# Shaping a minibinder against a SPOR domain

The target, a SPOR domain-containing protein from a candidate division NC10 bacterium: MAAPGAGAYALQVGAFAVKTNAERLQKRLEEKGHTVAVRQATPRVPRHRVLVGEFNAQADADAERENVIVAGAKGAKVVSAGGGKFTVEAGTFRNLDDAIDLARELQRAGLASRIDSRPQTTGLYQVRVGAYANRQEALAQVESLRKEGLSPIVVKN

The starting binder, 93 residues long: SREERREERVVREVLEILERDEPREAVETGLGIIERRLSPERQERALRRLAKALARAVSEESGDGRRRAAALLSLLLQAGDADFPTSVTFEVR

Modelled complex:
């Protein structure tokens, strides 16, 4: 039996940590006539870490952590930088602009900062609209959903 | 080699798309081009090259150019096929 979300592609319009929030969006969209699926998944989402310095000794990283805290990053912690070295993680963000803002603030305080951007696997309930054979067909429907106030992205099922 | 030249052409084409189209559509169109035209090994290399180019733009540009580069990088990192890990480390100016 063919399911509404059985196409190779769909339009993802939301992703929620809490299932009932996904179900609420699902029901609202179904009331408007959309074919909607809620999928529990562990998708890759962007994660941006602001890192300060690189040290051979943990004591040096601990000292830099205090400087980072004084500069405004209260949650700073020492983490491994690989290769037996340490760095100070000043903050972690999903939004790159927030990471950039912190990195620049730390630079103005005289601290050498960098951003490590990578995908991170996260458990989410994904709300997906439609079923399409290819990306182009899904892309053609993006503007319609944007006019309804949604921010759809094309995803593979 | 022939495969290297194809990869280079595809990366250039995708970067042009990223400059002109709406960021979400541009990334998804570019990923489609990469998937259709390159072998799996070359797809991974192309994704890394795109991510590095965008990170360089974030580091070097300001204003709207930087904001666009940052949005494109974030979209690229979260693109829905998890077969090709992409990550970058960069400084901000």
């Amino acid at each position: 039996m063919a399911a509404p979300g059985a196409g190779a592609y769909a339009l993802q319009v939301g992703a929620f940590a809490v299932k009932t929030n996904a179900e609420r969006l699902q029901k609202r969209l179904e009331e408007k006539g959309h074919t909607v699926a809620v999928r529990q998944a562990t998708p890759r989402v962007p994660r941006h870490r602001v890192l300060v310095g690189e040290f051979n000794a943990q004591a040096d990283a601990d000292a830099e952590r205090e400087n980072v805290i004084v500069a405004g990053a209260k949650g700073a912690k020492v983490v491994s930088a690989g290769g037996g070295k340490f760095t100070v993680e000043a903050g972690t963000f999903r939004n790159l602009d927030d990471a950039i803002d912190l990195a620049r603030e730390l630079q103005r305080a005289g601290l050498a900062s960098r951003i490590d951007s990578r995908p991170q696997t996260t458990g989410l309930y994904q709300v997906r609209v439609g079923a399409y054979a290819n990306r182009q067909e899904a892309l053609a429907q993006v503007e319609s959903l944007r006019k309804e106030g949604l921010s759809p992205i094309v995803v593979k099922n | 080699s022939r495969e290297e030249r194809r990869e280079e052409r595809v990366v250039r084409e995708v970067l042009e798309i990223l400059e002109r189209d709406e960021p979400r559509e541009a990334v998804e169109t570019g990923l489609g081009i990469i998937e259709r035209r390159l072998s799996p090994e070359r797809q991974e290399r192309a994704l890394r090259r795109l991510a590095k180019a965008l990170a360089r733009a974030v580091s070097e540009e300001s204003g709207d150019g930087r904001r666009r580069a940052a949005a494109l990088l974030s979209l690229l990192l979260q693109a829905g096929d998890a077969d090709f890990p992409t990550s970058v480390t960069f400084e901000v100016r």

The site has two main parts. The binder's helix 2 lies against target Arg135, Arg146, Ile153 and Val154. Its helix 4 and strand 1 meet target Leu96 and Ile100, and the strand pairs with the target's backbone at Ile115 and Ser117.

Every structure and binding outcome here is a computed prediction, with nothing measured in the lab. Each step changes the running best, initially the starting binder.

## Helix 4 and its neighbors

Step 1 changes alanine 70 to leucine and valine 88 to isoleucine, and the predicted binding is better. Binder Ala70 rests on target Leu96, whereas the longer leucine reaches Ile100, plausibly covering more hydrophobic surface. Binder Ile88 keeps the backbone hydrogen bond to target Ser117. Both changes carry forward.

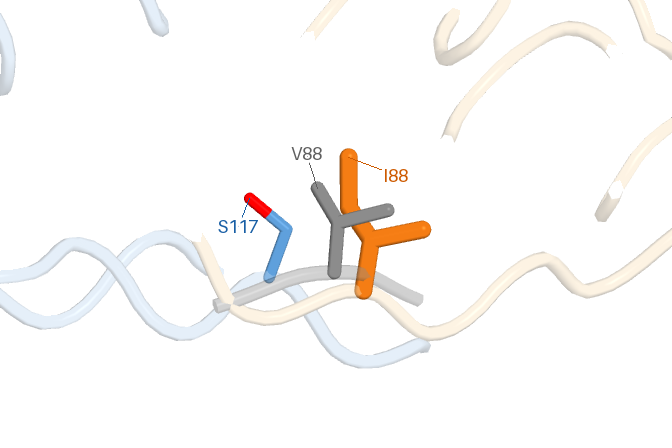
Valine 88 to isoleucine near target Ser117, with the old side chain gray, the new one orange and target residues blue. Dashes in these pictures mark polar contacts in a single prediction; the text counts only contacts that most of the models share.

Step 2, glutamine 78 to valine with threonine 86 to glutamate, is probably neutral for predicted binding. Binder Val78 settles against target Ile153, which the glutamine only grazes, while position 86 stays peripheral. Binder Leu73 and Ser74 leave target Leu96, perhaps offsetting the gain. The running best stands.

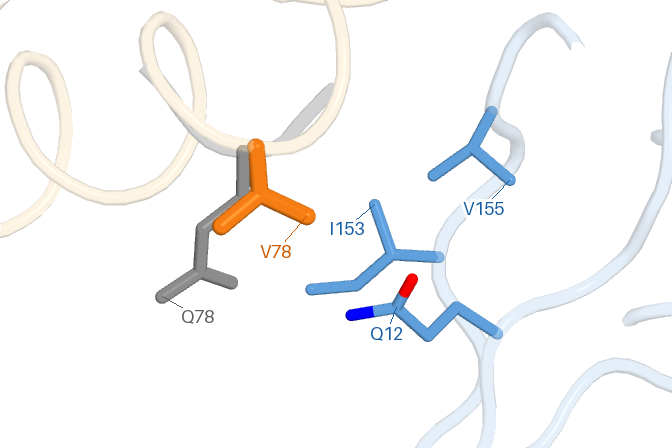
Glutamine 78 to valine near target Gln12, Ile153 and Val155, with the old binder overlaid on the new pose.

In step 3, glutamate 22 to glutamine with serine 74 to methionine is predicted to reduce binding. Binder Glu22 skims target Arg146, and Ser74 sits against target Leu96. Methionine may be too long there, but the variant has no reliable placement to inspect, and it is dropped.

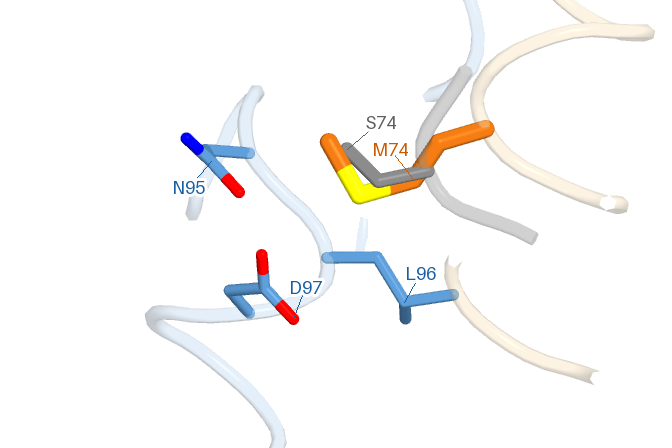
Serine 74 to methionine near target Asn95, Leu96 and Asp97.

## Helix 2 and the target's 152–156 stretch

Step 4 combines glutamate 28 to asparagine, leucine 77 to valine, glutamine 78 to valine and aspartate 81 to isoleucine. The variant is predicted to engage the target more strongly than the running best.

The binder shifts, and position 28 trades a salt bridge with target Arg135 for hydrogen bonds to the backbone of Pro152 and Val154, a job that suits asparagine's short amide. Binder Val77 meets target Val45, and Val78 meets Leu124 while its backbone bonds to Gln12 and Gln126. Binder Ile81 makes only light contact. All four are kept, with the credit shared.

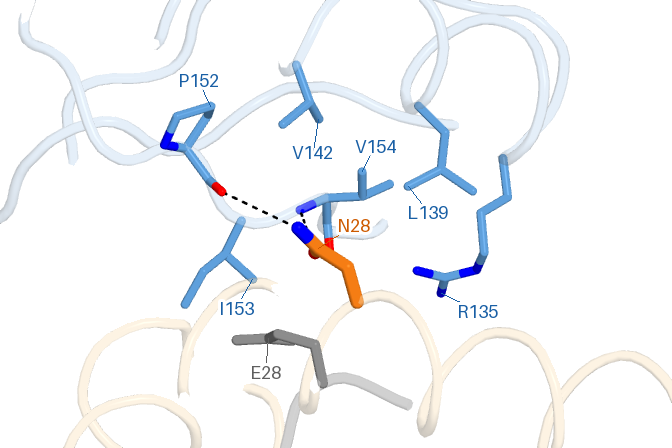
Glutamate 28 to asparagine near target Arg135, Leu139, Pro152 and Val154.

Once step 5 changes glutamate 25 to leucine and asparagine 28 to histidine, binding is expected to fall sharply. The pair removes a negative charge near target Arg146 and the amide that grips the target's backbone. Either could matter, but no dependable pose emerges. Neither is kept.

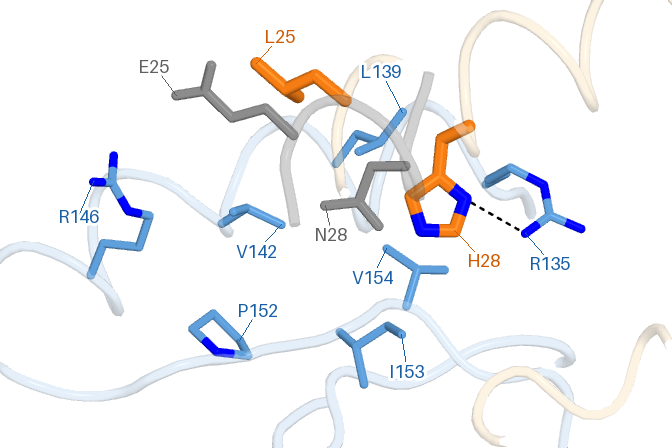
Asparagine 28 to histidine and glutamate 25 to leucine near target Leu139, Arg146 and Val154.

For step 6, the modeled complex suggests that glutamate 25 to glutamine with valine 77 to lysine greatly loosens binding. The binder again loses its acid near target Arg146, and a charged side chain replaces the valine against target Val45. The placement is too uncertain to separate these effects, and the variant is discarded.

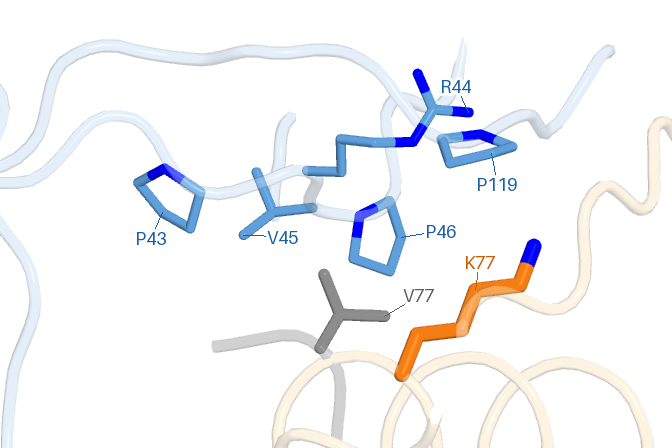
Valine 77 to lysine near target Arg44, Val45 and Pro46.

Step 7 changes asparagine 28 to glutamine and glutamine 43 to tryptophan, and the prediction is far worse. Binder Gln28 still bonds to the backbone of target Val154 but misses Pro152, so one extra carbon may spoil the fit. Binder Trp43, in helix 3, leans on target Lys156, which loses its salt bridge with binder Glu35. Both changes are rejected.

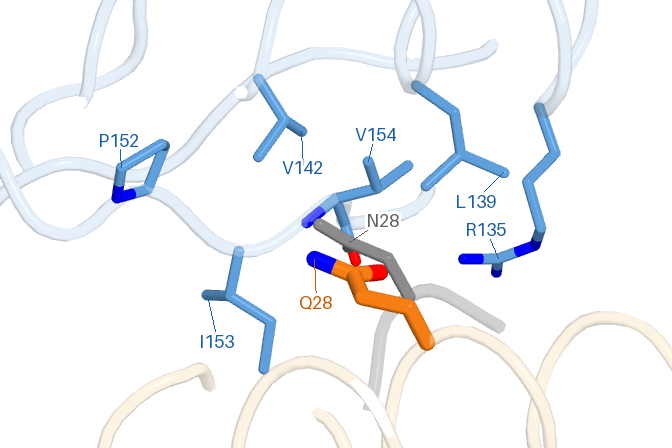
Asparagine 28 to glutamine near target Leu139, Pro152, Ile153 and Val154.

Step 8, glutamate 25 to methionine, isoleucine 81 to methionine and glutamate 91 to arginine, probably gives a much weaker binder in the model. Binder Met25 covers target Val142 and Arg146 but offers no opposite charge, and Arg91 stays marginal. Binder Met81 reaches target Lys156, whose salt bridge with Glu35 again disappears. The new packing apparently cannot make up for the losses, and none of it carries forward.

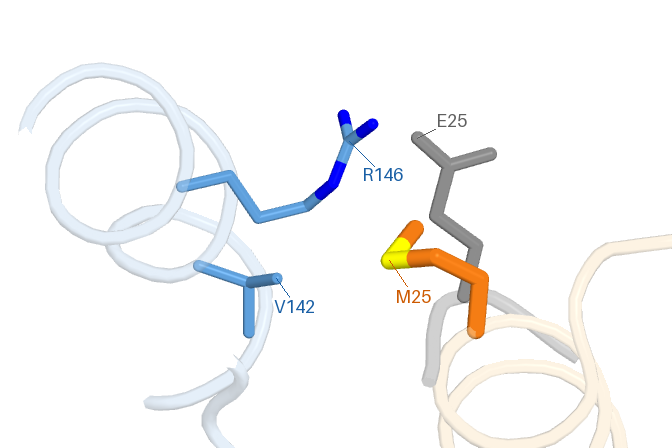
Glutamate 25 to methionine near target Val142 and Arg146.

## Along helix 2 toward Arg135

In step 9, alanine 26 to glycine, glycine 32 to aspartate and threonine 86 to glutamate are together predicted to boost binding. Where glycine offers almost nothing, binder Asp32 lies against target Arg135 and Leu139 and hydrogen-bonds to Gln136. An acid beside an arginine is a plausible source of the gain, though it is not tested alone. Binder position 26 remains off the interface and 86 at its fringe. All three are kept.

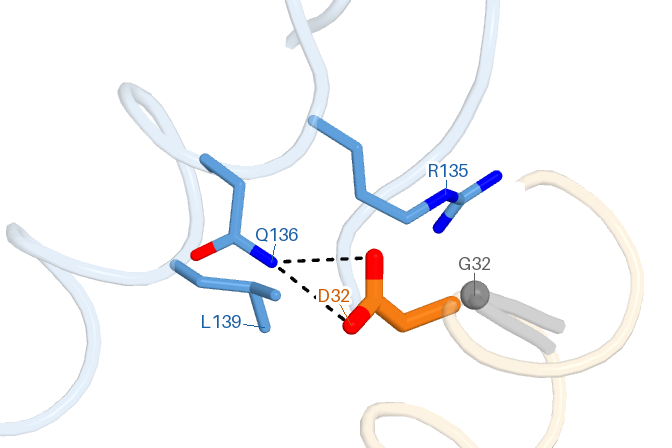
Glycine 32 to aspartate near target Arg135, Gln136 and Leu139.

Step 10 changes glutamate 35 to tyrosine, glutamate 86 to lysine and glutamate 91 to glutamine, and the variant is predicted to engage far less strongly. Binder Glu35 forms salt bridges with target Arg135 and Lys156 and a hydrogen bond with Tyr9, whereas tyrosine merely rests on Arg135. The other two positions hardly reach the target, so the lost charge pairing is the likeliest cause. The running best stays.

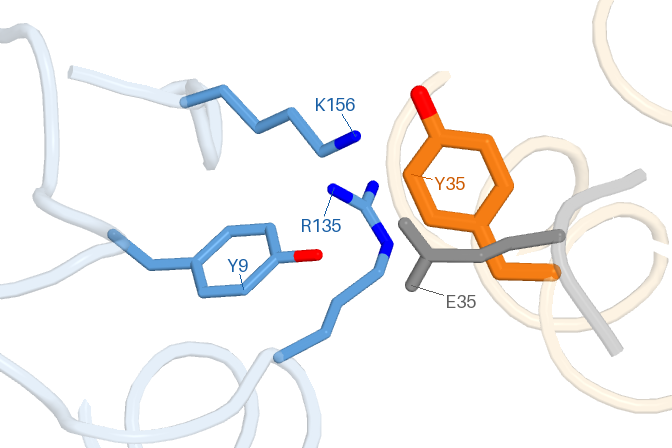
Glutamate 35 to tyrosine near target Tyr9, Arg135 and Lys156.

With step 11's valine 27 to isoleucine and serine 74 to valine, binding is expected to increase. Glancing contacts become proper packing, binder Ile27 on target Ile153 and binder Val74 on target Pro46. Each adds a little hydrocarbon, probably enough to close a small gap. Binder Glu25 also now lies against target Arg146. Both changes carry forward.

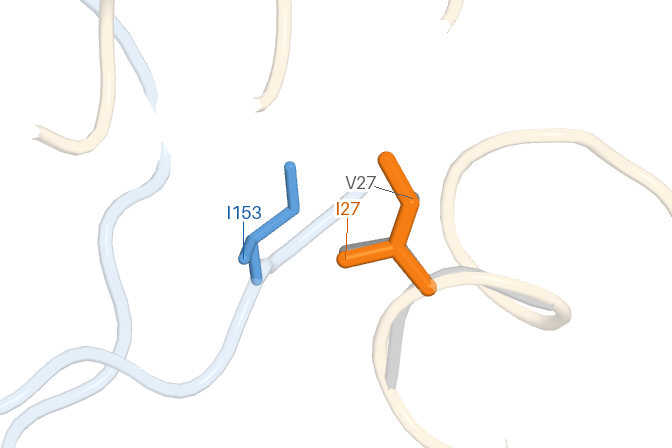
Valine 27 to isoleucine near target Ile153.

## Across both faces of the site

Step 12 changes arginine 24 to serine, glutamate 25 to leucine, alanine 79 to tryptophan and isoleucine 88 to phenylalanine. The modeled complex suggests much looser binding.

Contacts actually grow: binder Ser24 bonds to target Arg146, Trp79 spreads over target Gln12, Gly14 and Ile153, and Phe88 presses on target Ser117. But binder Leu25 cannot make glutamate's salt bridge with Arg146, a possible explanation given the other replacements there. The set is dropped.

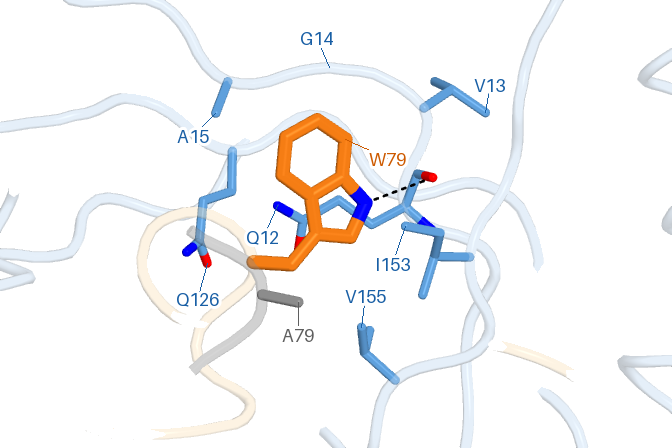
Alanine 79 to tryptophan near target Gln12, Gly14 and Ile153.

Step 13 changes glutamate 35 to aspartate and phenylalanine 84 to tyrosine, and predicted binding is about equivalent. The shorter binder Asp35 keeps the salt bridge with target Arg135 but loses Tyr9 and Lys156. Binder Tyr84 preserves the ring's contacts with target Pro46 and Ser117 through Pro119, adding a hydrogen bond to Ser117. Gain and loss may cancel, and the running best is unchanged.

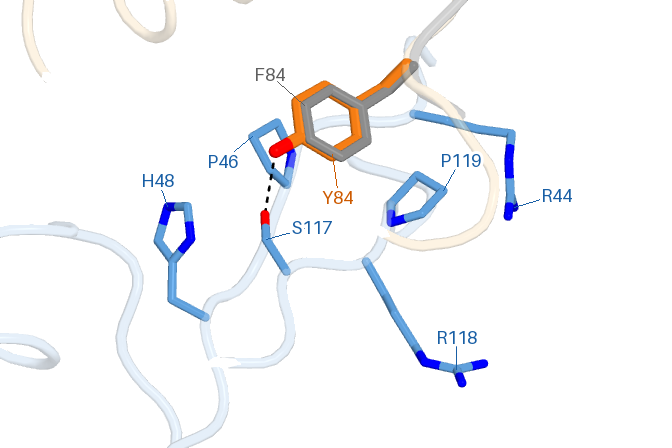
Phenylalanine 84 to tyrosine near target Pro46, Ser117, Arg118 and Pro119.

Step 14 restores three starting residues, asparagine 28 to glutamate, valine 74 to serine and isoleucine 88 to valine, probably making a far worse binder by prediction. Binder Glu28 regains target Arg135 but loses the bond to Pro152. Binder Ser74 slips off target Pro46, and Arg24 and Ile27 leave target Ile153, while Val88 keeps the strand pairing. The salt bridge seems poor compensation, and the reversals are discarded.

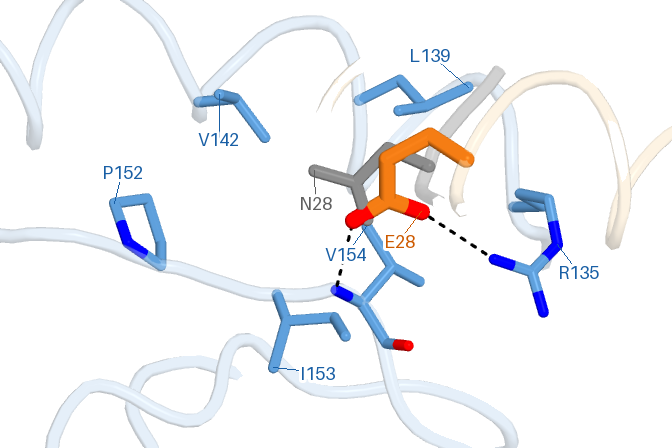
Asparagine 28 to glutamate near target Arg135, Pro152 and Val154.

In step 15, leucine 31 to proline, aspartate 32 to tryptophan and arginine 66 to tyrosine are predicted to reduce binding severely. Binder Trp32 still touches target Arg135 and Leu139 but loses the Gln136 hydrogen bond, and Tyr66 gives up arginine's contact with target Leu96. Proline at the lightly engaged position 31 may also distort helix 2. None is kept.

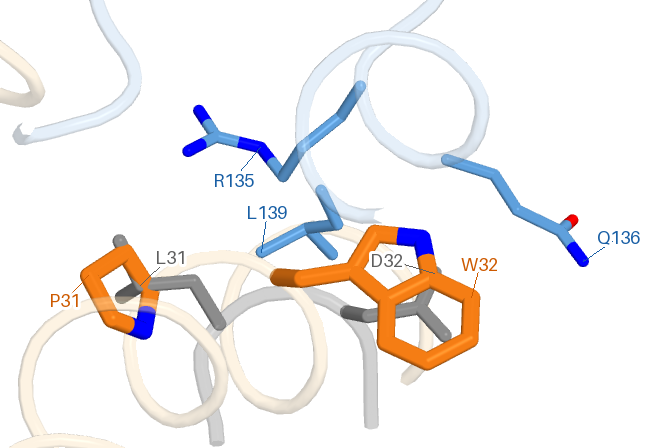
Aspartate 32 to tryptophan and leucine 31 to proline near target Arg135, Gln136 and Leu139, with the old binder overlaid on the new pose.

Step 16 changes asparagine 28 to isoleucine, glutamate 35 to asparagine and phenylalanine 84 to valine, and the variant is predicted to engage much more weakly. Binder Ile28 meets target Val142, but its side chain cannot hydrogen-bond. Neutral Asn35 loses both salt bridges, and the smaller Val84 loses target Ser117 and Arg118. Any of these could contribute, and all are dropped.

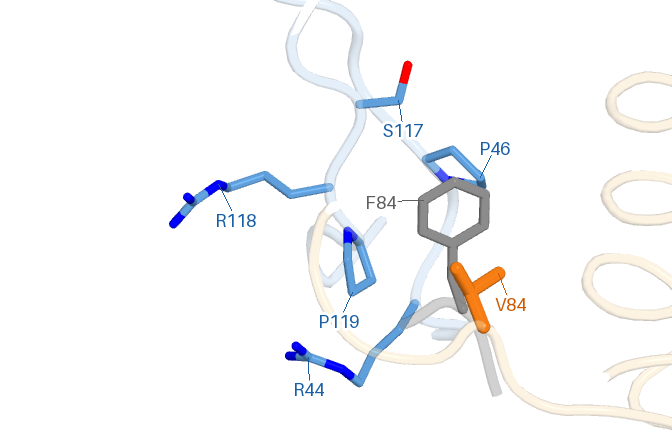
Phenylalanine 84 to valine near target Pro46, Ser117, Arg118 and Pro119.

## What this target wants

The overall best comes from step 11 and includes the changes from steps 1, 4 and 9. Its modeled interface is confident, and its predicted binding is far better than the start's.

Its sequence: SREERREERVVREVLEILERDEPREGINTGLDIIERRLSPERQERALRRLAKALARAVSEESGDGRRRALALLVLLVVAGIADFPESITFEVR

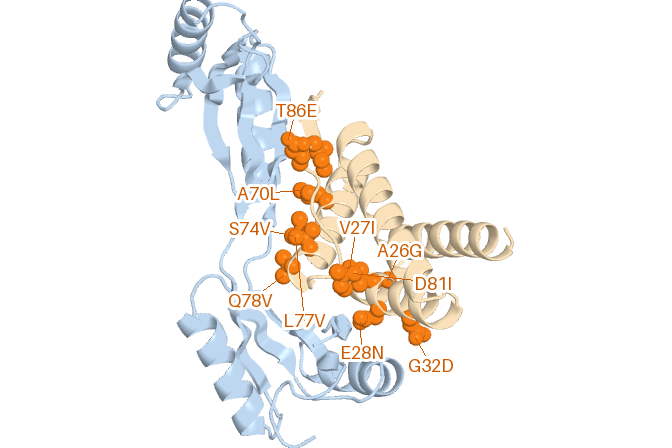
The final complex, with the target pale blue, the binder pale orange and side chains that differ from the start as orange spheres.

Since changes always come in groups, preferences at single positions are inferences. On the binder's helix 2, the predictions favor Glu25 facing target Arg146, Asp32 beside target Gln136 and an acid at 35 for target Arg135. They favor Asn28 for its bonds to the target's backbone at Pro152 and Val154.

Elsewhere they favor moderate hydrophobic side chains: binder Ile27 on target Ile153, Leu70 on Leu96, Val74 on Pro46 and Val78 on Leu124. An aromatic ring suits binder position 84, and the strand through Ile88 and Phe90 should stay paired with target Ser117 and Ile115.

The predictions argue against neutralizing binder positions 25 or 35, replacing Asn28, putting proline inside helix 2, or adding bulk at the expense of these polar contacts.